# Reading a minibinder interface, one side chain at a time

Our starting design was an 89-residue minibinder that laid two helices across a largely helical patch of its target, an ABC transporter ATPase from a Flavobacteriales bacterium.

The starting binder: GELEEARAELADLQLEHRFAVYMLKFYQDMLEIHRRDLKAYGGDPELREIILDWIAEDKEQIEAYKRRIEEKKAEVERARRRVEALEAQ

The target: MYIPYNQISPDARVWIYQSNRAFSSIEKKDIESQLINLCNNWNNHGKVLHCSFQIHDWFICLFVDENKQIASGCSIDSSVEVIKAIAKQYNIDFFNRMNIAFLDGELTKVLSLPEFKKLLTPQTVVYNNLVSTKSEYESKWKVPLSESWLARFAD

All structures and binding effects here were computed, not measured in a laboratory.

Along the binder's first helix, F19 sat against target I76 and D77, Y22 against K84, F26 against F95, and Y41 against M98 and P114. From the second helix, L47 met target L113 and P114, I50 met W149, R152 and F153, and W54 met R97, M98 and W149. Acidic binder residues paired with target R97, K117 and R152.

Each step made one replacement in the best design so far, which we will call the baseline.

## Step 1: I50V

Computed for I50V: tighter binding to the target. Isoleucine on the second helix had rested against target W149, R152 and F153, and valine, one carbon smaller, kept all three partners. The contacts therefore did not explain the gain. I50V entered the baseline.

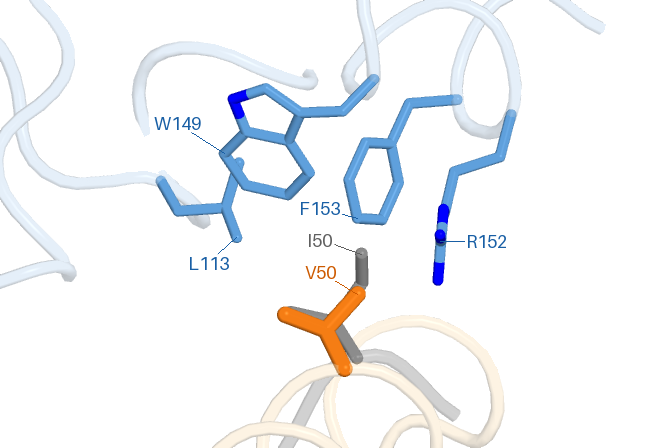
I50V beside target L113, W149, R152 and F153, with the old side chain gray, the new one orange and target residues blue. These views use one predicted model apiece and draw its polar contacts as dashes; the text follows the consensus of the predictions, so the two can differ.

## Step 2: Y65F

By the model's reckoning, the Y65F variant was about as good a binder as the baseline. This second-helix tyrosine had only grazed target D77, and phenylalanine, lacking the hydroxyl, made no lasting contact. Apparently there was little to lose, and Y65 stayed.

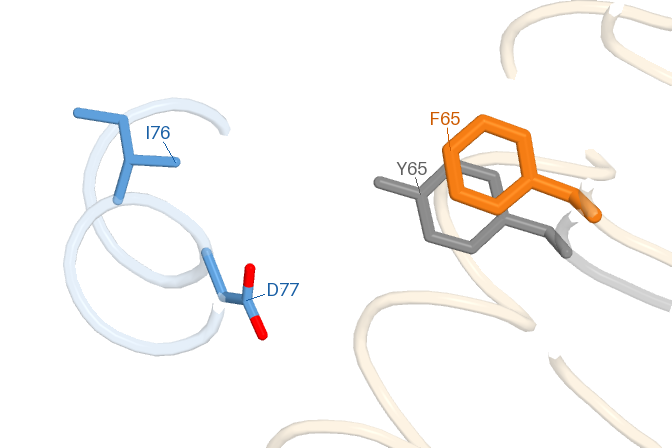
Y65F with target I76 and D77.

## Step 3: F26W

With F26W in place, the target was predicted to be engaged worse than by the baseline. Phenylalanine on the first helix had lain against target V80 and F95; tryptophan kept F95 but exchanged V80 for K84. Its larger double ring may have fitted this hydrophobic spot less neatly. F26 was retained.

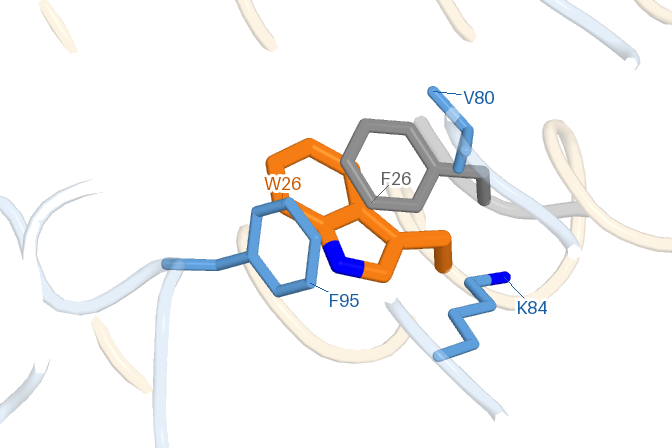
F26W with target V80, K84 and F95.

## Step 4: D37V

In the modelled complex, the D37V variant bound far less favorably than the baseline. The first-helix aspartate had merely brushed target M98, yet with valine the binder could not be placed reliably on the target.

So slight a contact did not explain so large a loss. Valine removes a charge and is a relatively poor helix former, so the binder's own shape may have suffered, but that is conjecture. D37 stayed.

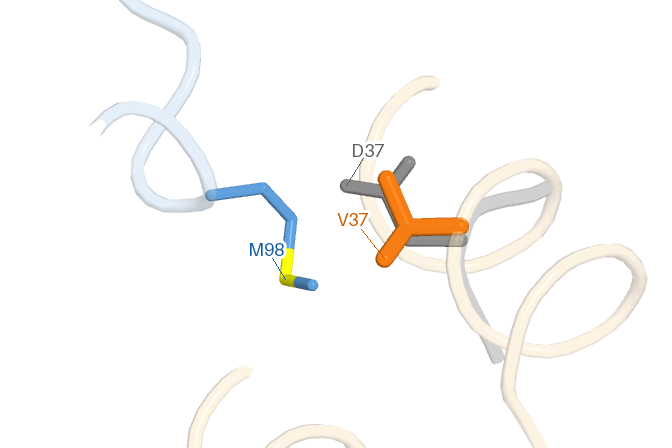
D37V with target M98.

## Step 5: Y22F

The sequence containing Y22F was predicted to bind the target more tightly. Tyrosine on the first helix had leaned on target E81 and K84. Phenylalanine kept both and added V80, while nearby binder F19 gained contacts with target S78 and E81.

Shedding the hydroxyl perhaps let this stretch settle more comfortably against the target helix. The baseline became Y22F/I50V.

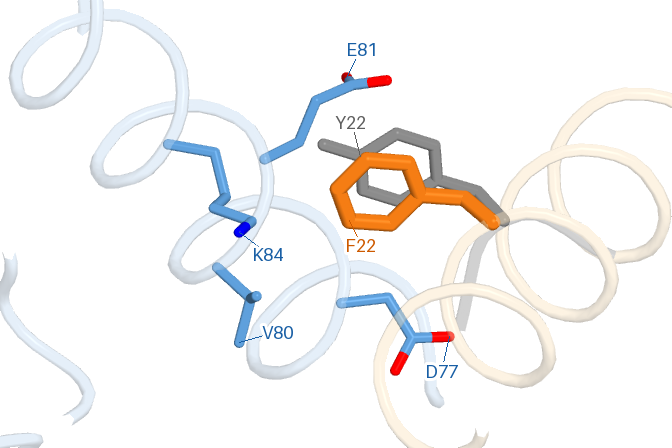
Y22F beside target D77, V80, E81 and K84.

## Step 6: E57Q

For E57Q, computed binding was essentially unaltered. The second-helix glutamate had formed a salt bridge with target R97, and glutamine offered a hydrogen bond instead. A neutral polar partner seemed to serve about equally well. The baseline kept E57.

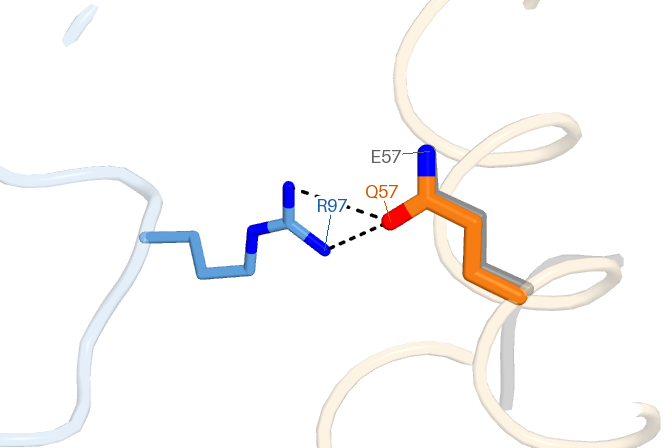
E57Q with target R97.

## Step 7: E46R

The model rated the E46R variant about level with the baseline. Early in the second helix, glutamate had paired with target K117 and touched F153. Arginine lost the salt bridge, kept F153 and hydrogen-bonded to the backbone of target R152. One polar contact may have compensated for the other, even with the charge reversed. E46 remained.

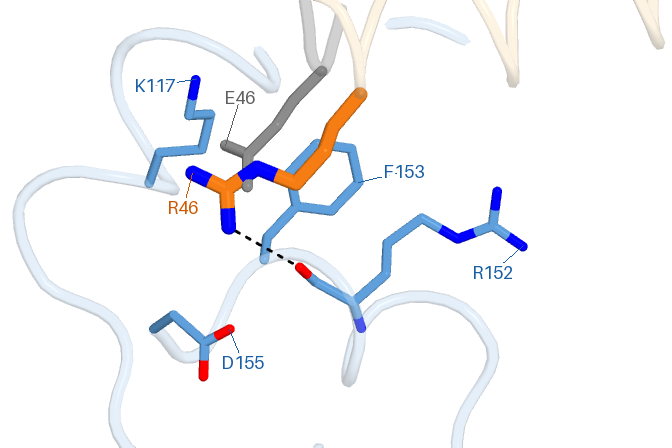
E46R with target K117, R152, F153 and D155.

## Step 8: L47S

With L47S in place, predicted engagement of the target was worse than the baseline's. Leucine on the second helix had nestled among target L113, P114 and F153. Serine only skimmed L113, K117 and F153, and was probably too small and polar for this greasy surface. A new contact between binder I51 and target M98 did not make up the difference, so L47 stayed.

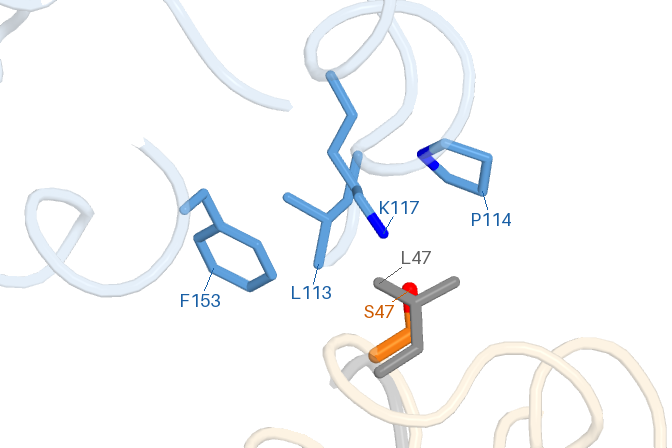
L47S beside target L113, P114, K117 and F153.

## Step 9: Y65M

In simulations of the complex, the Y65M variant was predicted to bind about as favorably as the baseline. In this baseline, binder Y65 donated a hydrogen bond to target D77, whereas methionine found no stable partner. Notice that a hydrogen bond vanished at no evident cost, perhaps because water could satisfy the aspartate just as well. Y65 was kept.

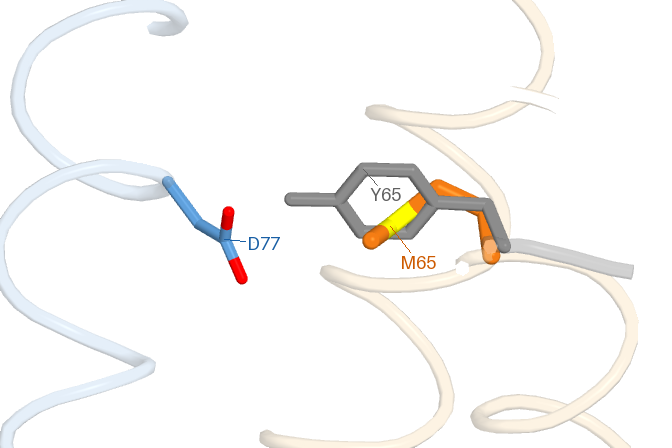
Y65M with target D77.

## Step 10: F22H

The sequence containing F22H bound with roughly unchanged predicted tightness. Where phenylalanine had touched target V80, E81 and K84, histidine engaged only E81, adding a hydrogen bond to it.

Elsewhere, binder F19 lost target D77, and binder F26 lost V80 and K84. Meanwhile, binder E9 and L13 reached target H45, and binder R68 hydrogen-bonded to the backbone of target G73. These gains and losses may have cancelled, and F22 stayed.

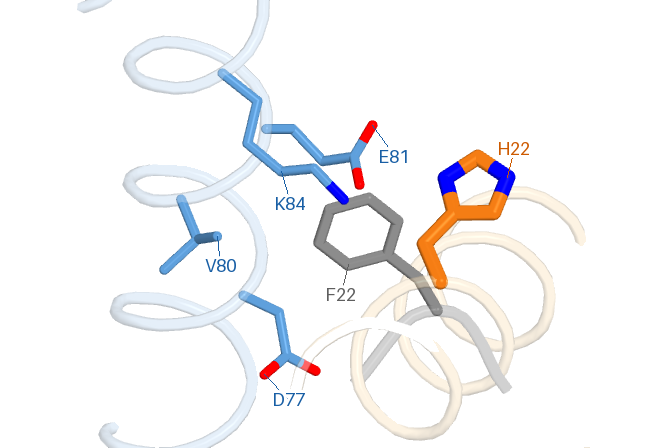
F22H with target D77, V80, E81 and K84.

## Step 11: D12Q

Computed for D12Q: much the same binding as before. On the first helix, aspartate and glutamine both rested against H45 in a target loop, suggesting that this contact did not need a negative charge. The replacement was not carried forward.

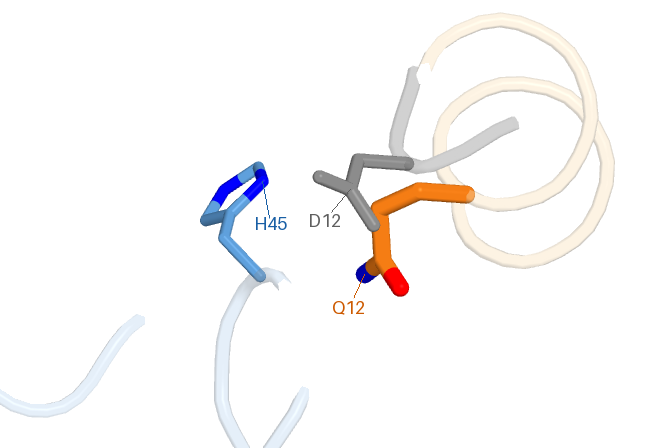
D12Q with target H45.

## Step 12: H34Q

By the model's reckoning, H34Q left the binder on a par with the baseline. Both side chains made only glancing contact from the first helix to target R97. That arginine switched its salt bridge from binder E57 to D58, and binder W54 picked up target W149. The reshuffling brought no clear advantage, so H34 remained.

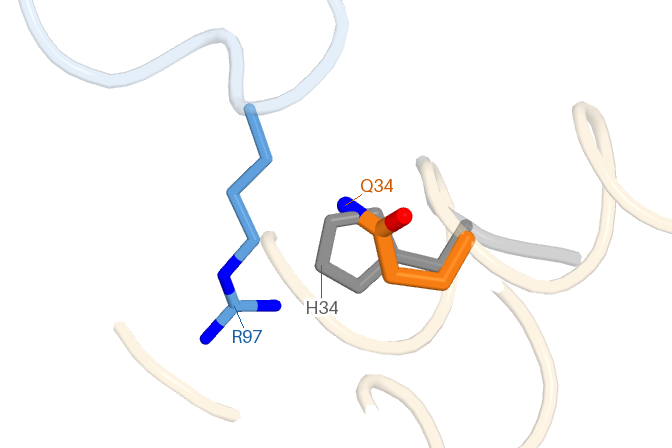
H34Q with target R97.

## Step 13: D12Y

With D12Y in place, the modelled target was engaged about as well as by the baseline. Tyrosine lay against target H45, just as aspartate and glutamine had. An aromatic ring found no additional partner, and D12 stayed.

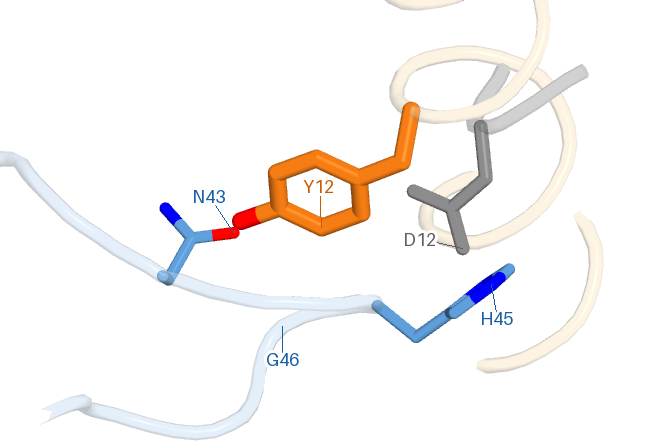
D12Y beside target N43, H45 and G46.

## Step 14: F19L

In the simulated complex, the F19L variant was predicted to bind more favorably than the baseline. From the first helix, phenylalanine and leucine touched the same target residues: C74, D77, S78 and E81. The contacts alone gave no reason for the gain, although a smaller, branched side chain might sit more easily along this rather polar stretch of helix. The baseline became F19L/Y22F/I50V.

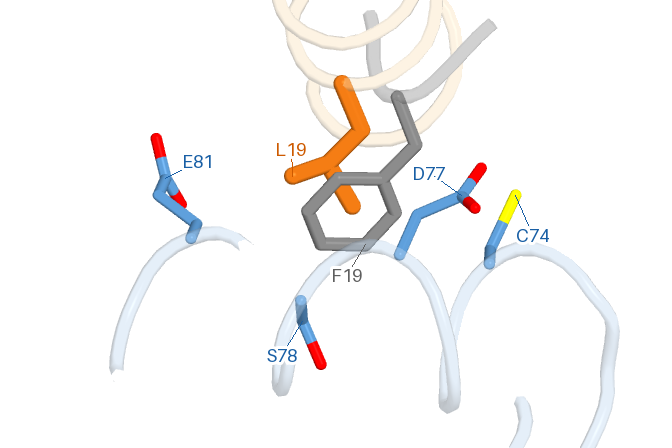
F19L with target C74, D77, S78 and E81.

## Step 15: V50I

The sequence containing V50I was predicted to bind about as tightly as the baseline. Restoring isoleucine preserved the contacts with target W149, R152 and F153.

You might have expected a loss, given step 1. Valine's advantage may have depended on the surrounding sequence, which had since changed, or may have been less robust than it first looked. V50 was retained.

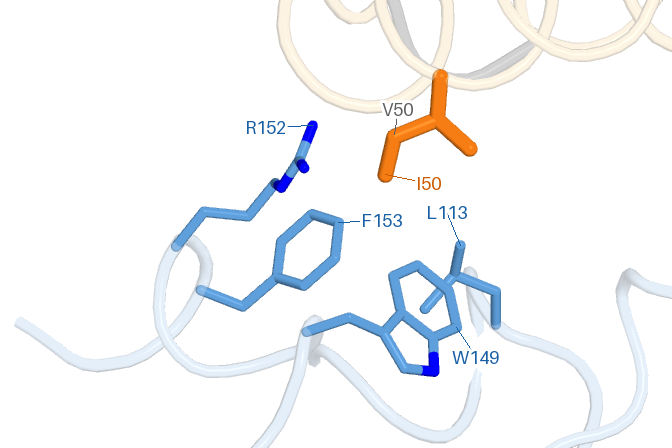
V50I with target L113, W149, R152 and F153.

## Step 16: F22M

For F22M, computed binding was about unchanged. Methionine covered target V80, E81 and K84 as phenylalanine had, though binder F26 lost touch with K84. A flexible hydrophobic chain could apparently stand in for the ring. The baseline kept F22.

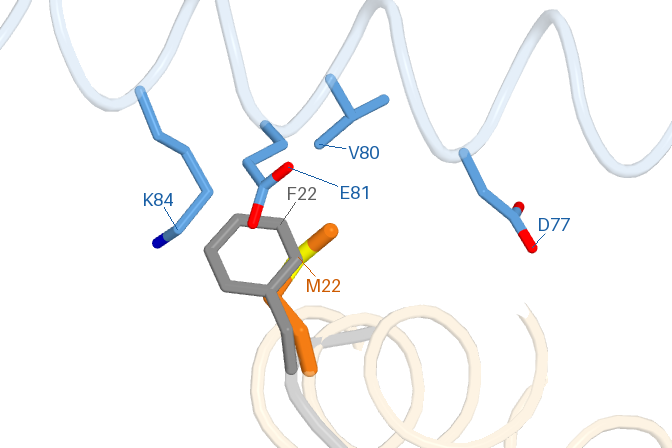
F22M beside target D77, V80, E81 and K84.

## What this target wants from a binder

The best design overall was F19L/Y22F/I50V, predicted to bind far better than the start, with a confidently modelled interface.

Its sequence: GELEEARAELADLQLEHRLAVFMLKFYQDMLEIHRRDLKAYGGDPELREVILDWIAEDKEQIEAYKRRIEEKKAEVERARRRVEALEAQ

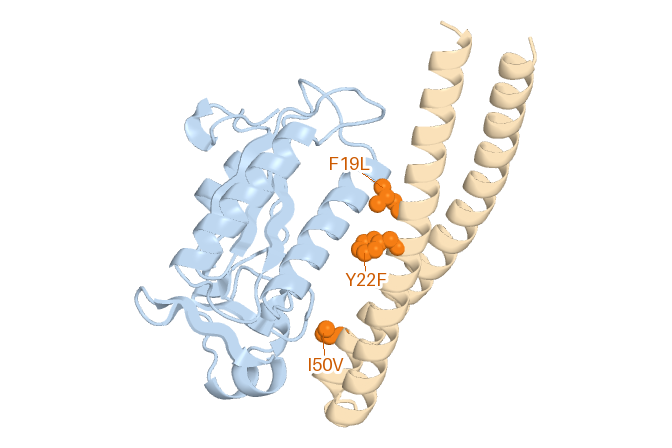
The whole final complex, with the target pale blue, the binder pale orange and the side chains of F19L/Y22F/I50V as orange spheres.

So what should we take away? Along the target helix from C74 to K84, the predictions favored hydrophobic side chains of moderate size. That meant leucine over phenylalanine at binder position 19, and phenylalanine over tyrosine at 22, where methionine and histidine did about as well as phenylalanine. Position 26, which also reached target F95, preferred phenylalanine to tryptophan.

On the binder's second helix, they favored leucine at 47 against target L113, P114 and F153, and a branched hydrophobic residue at 50, where valine at least matched isoleucine. Binder M23, M30, Y41 and W54 supplied further packing, and E16, R18 and D44 made polar contacts, but none of these was varied. Binder positions 12, 34, 46, 57 and 65 tolerated the replacements tried, even when a salt bridge or hydrogen bond disappeared.

The predictions argued against extra bulk at binder position 26, a small polar residue at 47 and, above all, valine in place of D37, however little that aspartate touched the target.